User: How can a small helical binder grip a surface that mixes acidic side chains, exposed backbone and a hydrophobic patch of valine and proline? The target is a haloacid dehalogenase from Hypocreales.

Target sequence: MTKTAIAFDLYGTLLSTESIAGELGRIYGEEHAKTIAAQARRLQLEFTWRSNSMGTYRPFDDLTRHSFRQATAEAKLPLSKDQEERIMDAYNGLDAFTDVDEGLVAVSQAPEIAPYIFSNGTMDMLTASLETSKALAESPVVFSASNVVSVDALKVFKPDPRTYLHMAKTAGMESQPERVYLVSSNPFDVMGAVAAGLSSVWVSRQDAPWLDGLGQALGIDPTAVAGGVDEAVREIIKKEGLGGR

Starting minibinder: MSAREREIRRLRREAGRLKRRLEAHEAILARYAGGGMSPARRAIILRKHERSLARLRAVERRLAELS

This is the structural model for those sequences.
């Protein structure tokens, strides 16, 4: 019997967005790769927040493409159509963090947990990543249409509360949204989930404490902090009294 | 540490992850050996297992070349 759901954020949580620096390095050299990757990620997220505020919508792959166009232009580097397609193709197969394997193994050993992917990405992006990123493609957890949740159908991005309410409804937990744990490395996502009534585990990818300034101003904290996806899953298992067998 | 030594360490870590993944596939298949898993879901797990096994064999061959 399902007791809890885990909604795994994808970009930055299961998949390293910094790993796009590999393809950027092949195009522009190592001296530019990390800077472009970081700036494109900042722009990509900003575009989603601005889109929400403006009441407009373009799918996440379109915003991602434009984030790299702007980041490379800001660096005064050329971007050909072919190079742009190489970047977008690589974005559909980003590297998983090494702790993801153990986290998904732990999920597979706890039948009381219903696992989900919950992402700003389009269904096409999520499907491509699930087939291409090795830890996801070979995960003992099967991700299919029933447990891969894209915000694209809603035409709004995280952290709009409708996205988290949709996630809870999809999990059958709309009346008890705290039974859904968002696992995310993104502070805005953790905050959106908690504000909507979900539980959360913030994954500290840089071994930092929870320092989100807006969270501090609003008094919003994650349910727990973990150093990786594996730790996040083990913490949820412990809090819910699962897996002690 | 040399480039060769770094690659050996990376491959050994990858082999470890692959072995744990294979064990998890096998555990799921064993748990549902008496039923409770659709043929389609079983086929997906078997394909994942085959992919990981092939990858582990490739990693082990590469480690042998570097030894």
């Amino acid at each position: 019997m399902t007791k809890t759901a885990i909604a795994f954020d994808l970009y930055g949580t299961l998949l390293s967005t910094e790993s796009i620096a590999g393809e950027l390095g092949r195009i522009y050299g190592e001296e530019h790769a990390k800077t472009i990757a970081a700036q494109a990620r900042r722009l990509q997220l900003e575009f989603t927040w601005r889109s929400n505020s403006m009441g407009t919508y373009r799918p996440f792959d379109d915003l991602t493409r434009h984030s790299f166009r702007q980041a490379t232009a800001e660096a005064k580097l050329p971007l050909s159509k072919d190079q742009e397609e190489r970047i977008m193709d690589a974005y559909n197969g980003l590297d998983a963090f090494t702790d993801v394997d153990e986290g998904l193994v732990a999920v597979s050993q706890a039948p009381e947990i219903a696992p989900y992917i919950f992402s700003n990405g389009t269904m096409d992006m999520l499907t491509a990543s699930l087939e291409t990123s090795k830890a996801l493609a070979e995960s003992p957890v099967v991700f299919s249409a029933s447990n891969v949740v894209s915000v694209d159908a809603l035409k709004v991005f995280k952290p709009d509360p409708r996205t988290y309410l949709h996630m809870a409804k999809t999990a059958g937990m709309e009346s008890q949204p705290e039974r859904v744990y968002l696992v995310s490395s993104n502070p805005f996502d953790v905050m959106g989930a908690v504000a909507a009534g979900l539980s959360s585990v913030w994954v500290s990818r840089q071994d930092a404490p929870w320092l989100d300034g807006l969270g501090q101003a609003l008094g919003i904290d994650p349910t727990a902090v973990a150093g990786g996806v594996d730790e996040a899953v083990r913490e949820i298992i412990k809090k819910e009294g699962l897996g002690g067998r | 540490m040399s480039a060769r030594e770094r690659e050996i360490r990376r491959l050994r870590r990858e082999a470890g992850r692959l072995k744990r993944r294979l064990e998890a596939h096998e555990a799921i298949l064993a748990r549902y050996a008496g039923g409770g898993m659709s043929p389609a879901r079983r086929a997906i797990i078997l394909r994942k297992h085959e992919r990981s096994l092939a990858r582990l064999r490739a990693v082990e061959r590469r480690l042998a070349e570097l030894s």

Reply: It has to cover the nonpolar atoms while giving partners to the polar groups it shields from water. This 67-residue binder lays two helices across the site, whose target residues are all numbered 98 or above. Every structure and binding outcome here comes from computation, not from experiment.

User: The starting design is the current lead. What does R21I/K48L/R55Y do to it?

Reply: Binder R21 forms salt bridges with target D101 and E138, K48 hydrogen-bonds to the backbone of L136, A137 and S139, and R55 pairs with E138 beside K134. Predicted affinity falls sharply, and no reliable pose emerges. Losing these polar links is a likely cause, though no single change can be blamed.

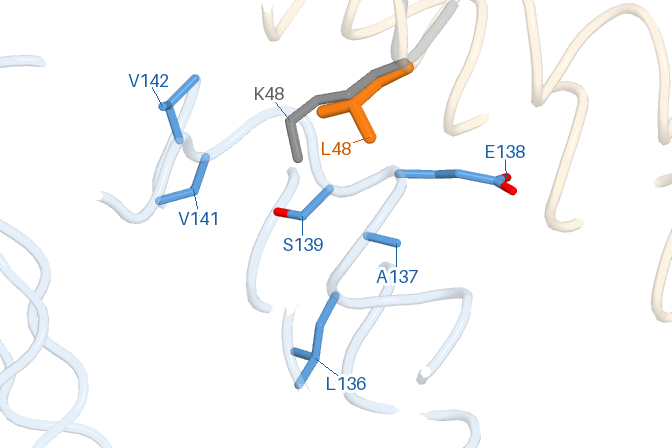
K48L is overlaid on the lead's pose near target L136 to S139, with the old side chain gray, the new one orange and target residues blue. These views use one predicted model apiece and draw its polar contacts as dashes; the text follows the consensus of the predictions, so the two can differ.

User: What about R51W?

Reply: R51, on helix 2, rests against target E138. The predicted effect is strongly negative, with no dependable placement. A bulky, uncharged indole may suit this acidic neighbor poorly.

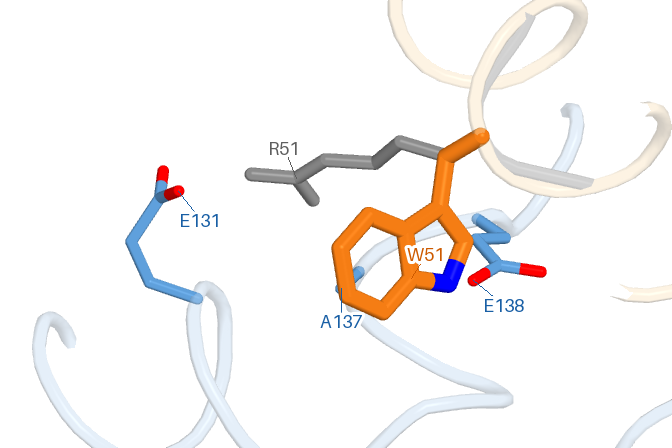
R51W is overlaid on the lead's pose near target E131, A137 and E138.

User: And next door, S52Y?

Reply: The serine hydrogen-bonds to target E138. Tyrosine is predicted to diminish binding greatly, leaving the pose uncertain. Its hydroxyl probably sits too far out to replace serine's.

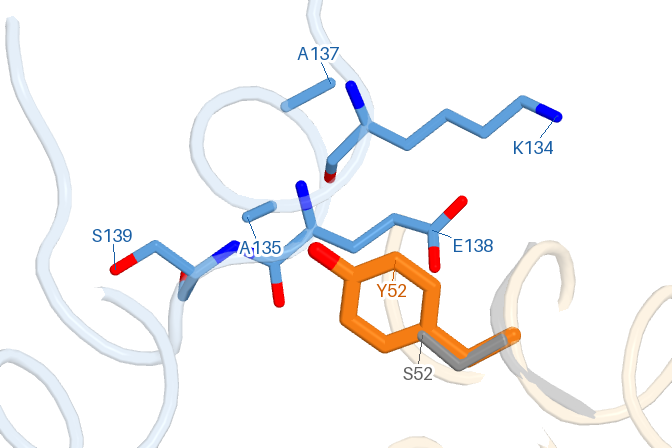
S52Y is overlaid on the lead's pose near target K134, A137 and E138.

User: How does R21K fare?

Reply: R21 reaches from helix 1 to target D101 and E138. Predicted affinity falls steeply, and no convincing complex forms. Charge alone seems insufficient, perhaps because lysine lacks arginine's broad, flat end.

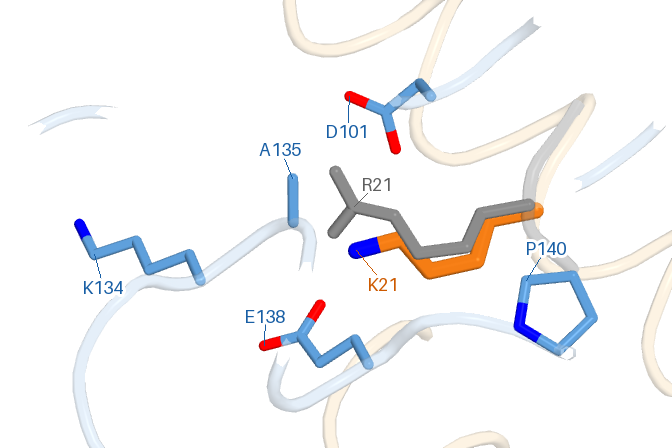
R21K is overlaid on the lead's pose near target D101 and E138.

User: What happens with R17T/R20N/I44W?

Reply: Binder R17 lies against target D101, R20 pairs with E102, and I44 touches V142. The combination is predicted to be highly deleterious, with no settled pose. Lost charge attraction or crowding by tryptophan could be responsible.

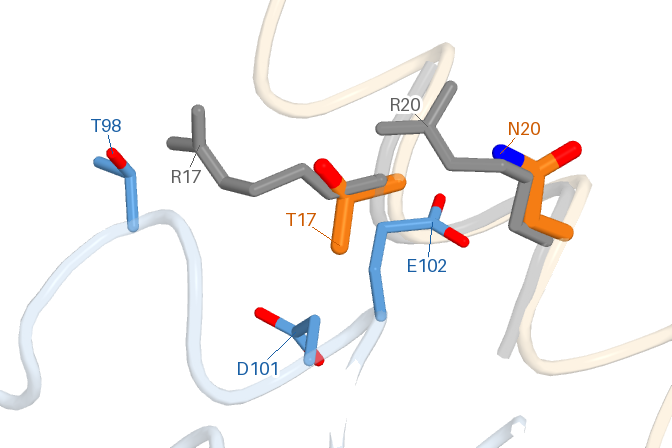
R17T/R20N is overlaid on the lead's pose near target T98, D101 and E102.

User: And H25V?

Reply: H25, on helix 1, hydrogen-bonds to the backbone of target E138 and leans on P140. The predicted effect is strongly negative, and the docking is uncertain. Valine's shorter side chain cannot make that bond, which may explain the loss.

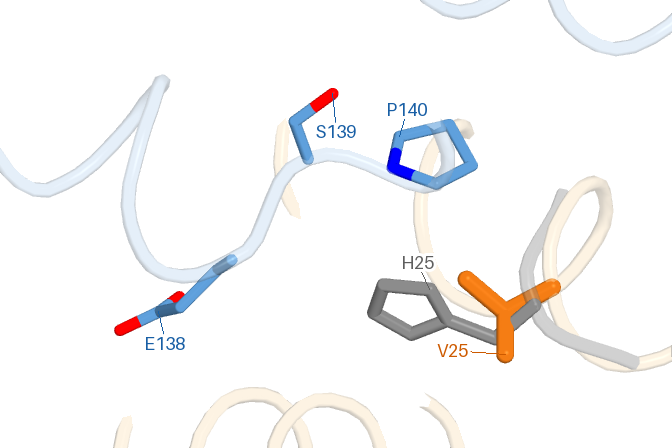
H25V is overlaid on the lead's pose near target E138, S139 and P140.

User: What does R41E do?

Reply: R41, on helix 2, only grazes target V142. Predicted affinity rises, and this variant becomes the current lead. E41 makes no lasting target contact, and binder K48 stops packing against S139, so the contacts don't explain the gain.

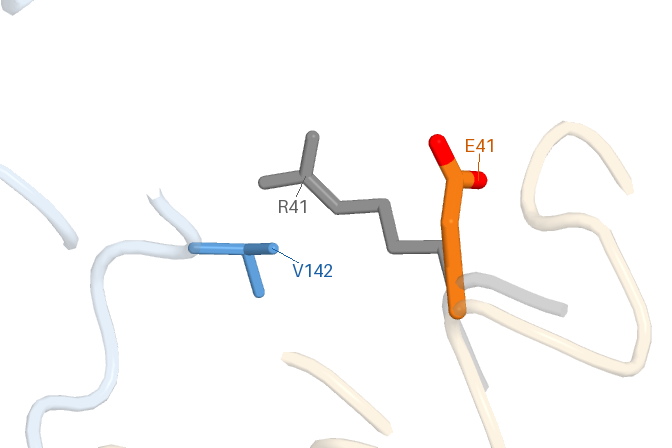
R41E is shown near target V142.

User: With E41 carried forward, what about L22I?

Reply: L22, on helix 1, has no consistent target contact. The change is predicted to diminish binding greatly. I22 has none either, although binder R55 gains contact with target K134. The interface offers no clear explanation, but beta-branched isoleucine may disturb the binder's own helix packing.

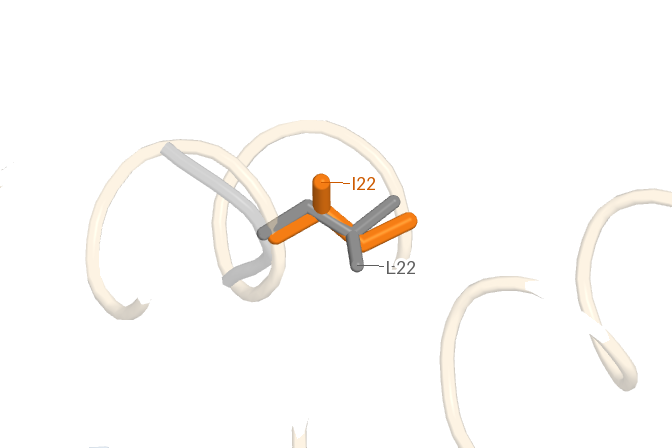
L22I is shown with no target residue close enough to draw.

User: How does H25V fare in this background?

Reply: The histidine still engages target P140 and the E138 backbone. Predicted affinity again falls sharply, without a trustworthy pose. E41 apparently cannot compensate for losing those contacts.

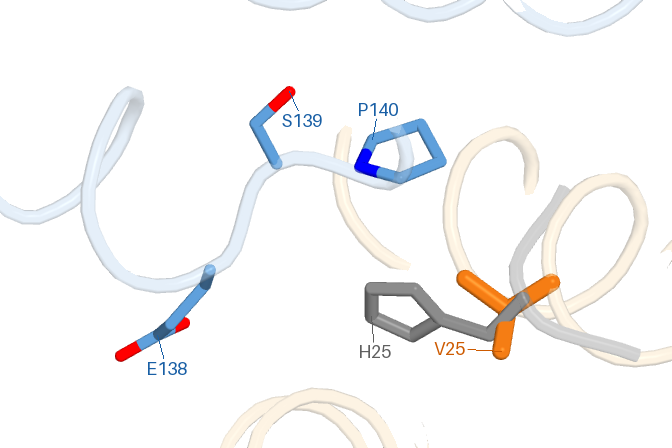
H25V is overlaid on the lead's pose beside target E138 to P140.

User: And I44M?

Reply: I44, on helix 2, sits against target V142. Methionine is predicted to be deleterious. It still touches V142, and binder R55 gains packing with K134 and a salt bridge to E138, so lost contacts aren't the explanation. The more rigid isoleucine may simply fit better.

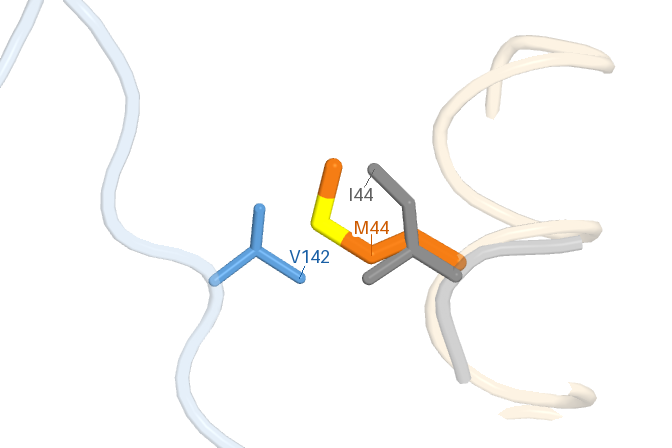
I44M is shown beside target V142.

User: What comes of R31Y?

Reply: R31, late in helix 1, hydrogen-bonds to the backbone of target S108. The predicted effect is strongly negative, with no well-defined complex. A stiff ring probably cannot reproduce arginine's flexible reach to that backbone.

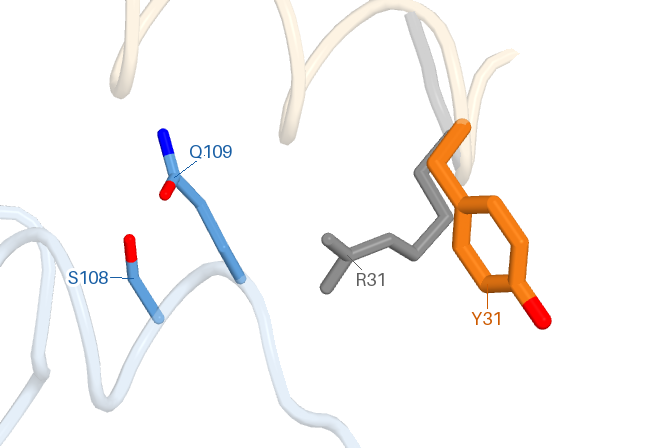
R31Y is overlaid on the lead's pose near target S108 and Q109.

User: And R21Y?

Reply: R21 still forms salt bridges with target D101 and E138. Tyrosine is predicted to boost binding, and it joins E41 in the current lead. Y21 nestles against target D101, V105, A135, E138, S139 and P140, and hydrogen-bonds to the A135 backbone. Binder E14 now pairs with K134, R17 shifts from T98 to K134 and A135, and R51 leaves E138. Broad packing plus a backbone bond seems to outweigh the lost salt bridges.

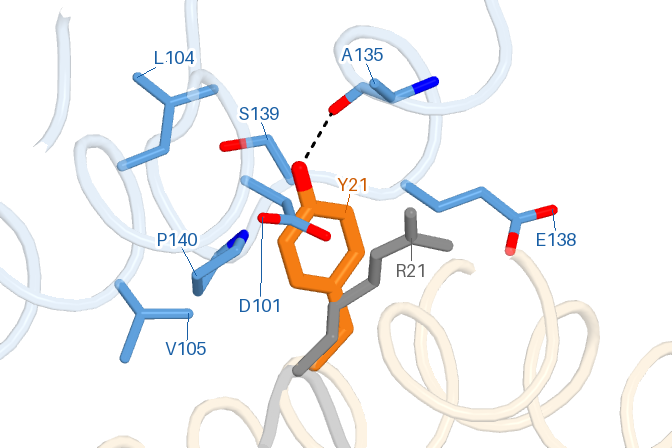
R21Y is shown among target D101, V105, A135, E138 and P140.

User: What does A24V do?

Reply: A24, a helical turn along, meets target V105 and P140. Predicted affinity falls steeply, and the binder has no reliable placement. There is probably no room for valine's extra methyl groups.

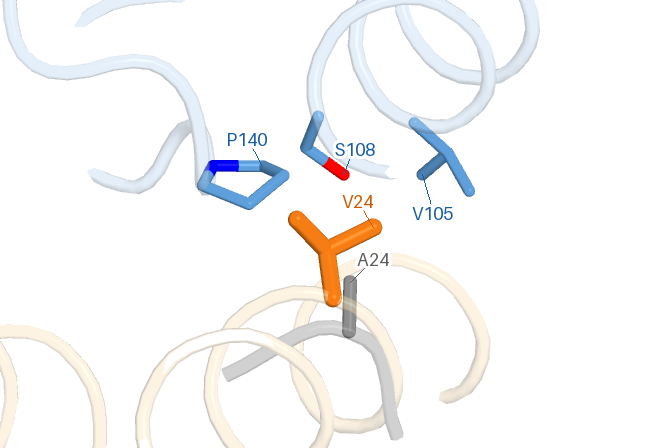
A24V is overlaid on the lead's pose near target V105, S108 and P140.

User: How does the trial of R10E/M37I/K48R go?

Reply: R10 on helix 1 and M37 in the loop make no persistent target contact, while K48 bonds to the backbone of target A137 and S139 and rests on E138. The set is predicted to be beneficial, and all three changes enter the current lead. E10 and I37 stay off the target. R48 keeps lysine's contacts, adds a backbone bond to V141 and presses against A137, while binder E41 now meets V142. Arginine's additional hydrogen-bond donors plausibly help, but this trial doesn't isolate their contribution.

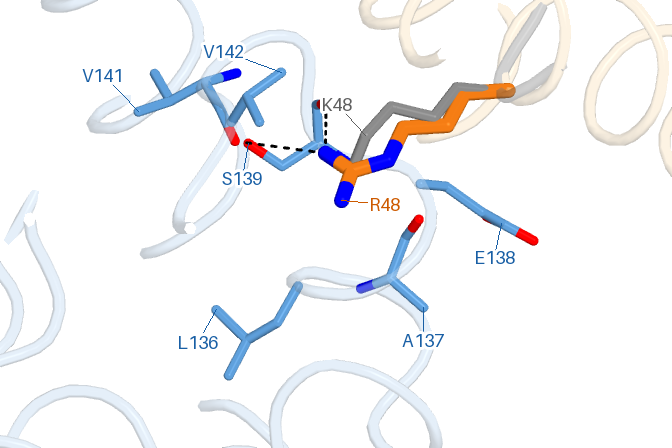
K48R is shown with target A137, E138, S139 and V141.

User: What about Y21R/I28L/R31Y?

Reply: Y21 lies between target V105, A135 and P140, I28 touches P140, and R31 bonds to the S108 backbone. Together the changes are predicted to diminish binding greatly, leaving no credible pose. R31Y was damaging alone and Y21R reverses a gain, so I28L cannot be judged.

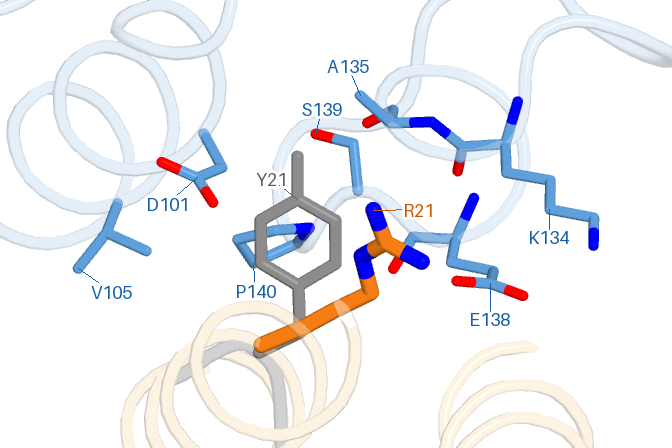
Y21R is overlaid on the lead's pose near target D101, A135 and E138.

User: And Y21R/H25L/I44R?

Reply: Y21 and H25 bond to the target backbone at A135 and E138 respectively, and I44 contacts V142. The predicted effect is strongly negative. R21 regains its salt bridges, L25 touches P140 and R44 touches V142, but those backbone bonds vanish, which likely contributes. Binder R13 also loses target T98, and R17 loses its packing with K134 and A135.

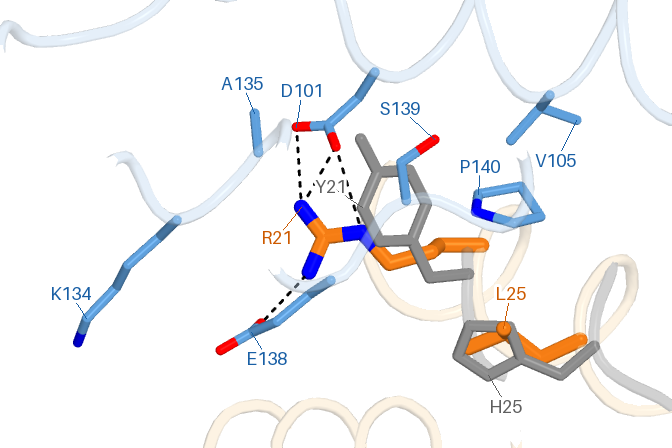
Y21R/H25L is shown with target D101, A135, E138 and P140.

User: What does Y21R do alone?

Reply: The tyrosine packs broadly and bonds to the backbone of target A135. Predicted affinity falls, though less than in the previous trial. R21 pairs with D101 and E138, and binder R13 and R17 lose the same contacts as before. This supports tyrosine's advantage and suggests that H25L, I44R or both added harm.

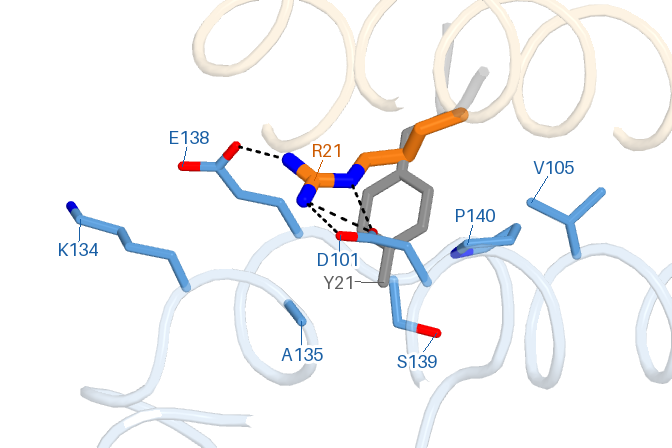
Y21R is shown with target D101, V105, A135 and E138.

User: And Y21L?

Reply: Y21 spans the surface from target D101 and V105 to A135 and P140. Leucine is predicted to be deleterious. It merely brushes D101, V105, E138 and P140. Nearby contacts rearrange, with binder R17 replacing R20 as the salt-bridge partner of D101 and I28 reaching S108. Hydrophobicity seems insufficient without tyrosine's length and hydroxyl.

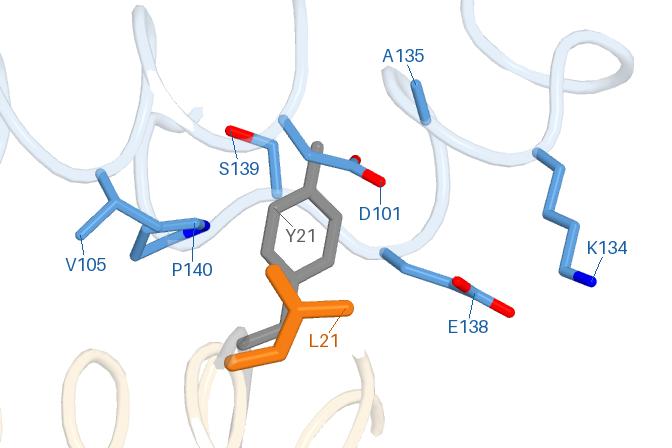
Y21L is shown with target D101, V105, E138 and P140.

User: Which design comes out best overall?

Reply: The one carrying R10E/R21Y/M37I/R41E/K48R. Its predicted binding is far better than the starting design's, and its interface is modelled with confidence.

Final sequence: MSAREREIRELRREAGRLKRYLEAHEAILARYAGGGISPAERAIILRRHERSLARLRAVERRLAELS

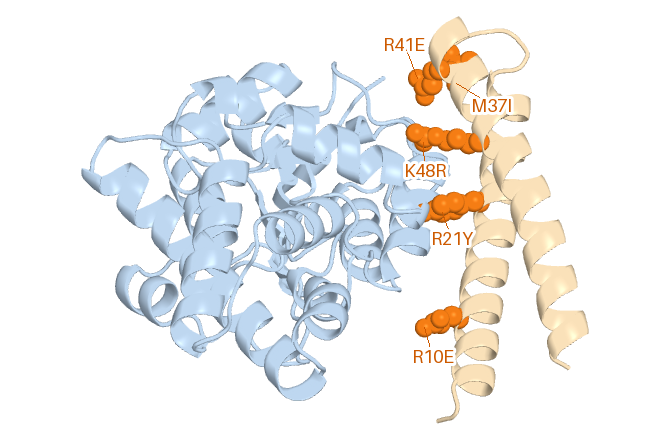
The whole final complex shows the target in pale blue and the binder in pale orange, with side chains that differ from the start as orange spheres.

User: So what does this target want from a binder?

Reply: The predictions favor hydrogen bonds to the target's backbone, combined with close packing. On binder helix 1, that means tyrosine at 21 reaching target A135, histidine at 25 bonding to E138, and arginine at 31 reaching S108. A small alanine at 24 fits against target V105 and P140, with I28 alongside. On helix 2, isoleucines at 44 and 45 cover target V142, and a long hydrogen-bond donor at 48 engages the backbone from A137 to V141. Binder E14, R17 and R20 add salt bridges to target K134, E138 and D101 respectively. Those three positions, like 28, 45 and 48, are never changed alone, so their roles are less certain.

The predictions disfavor lysine, leucine or arginine at 21, valine at 24 or 25, methionine at 44, and the aromatic replacements tried at 31, 51 and 52. Positions with little or no target contact also deserve care, since L22I and R41E move predicted affinity in opposite directions.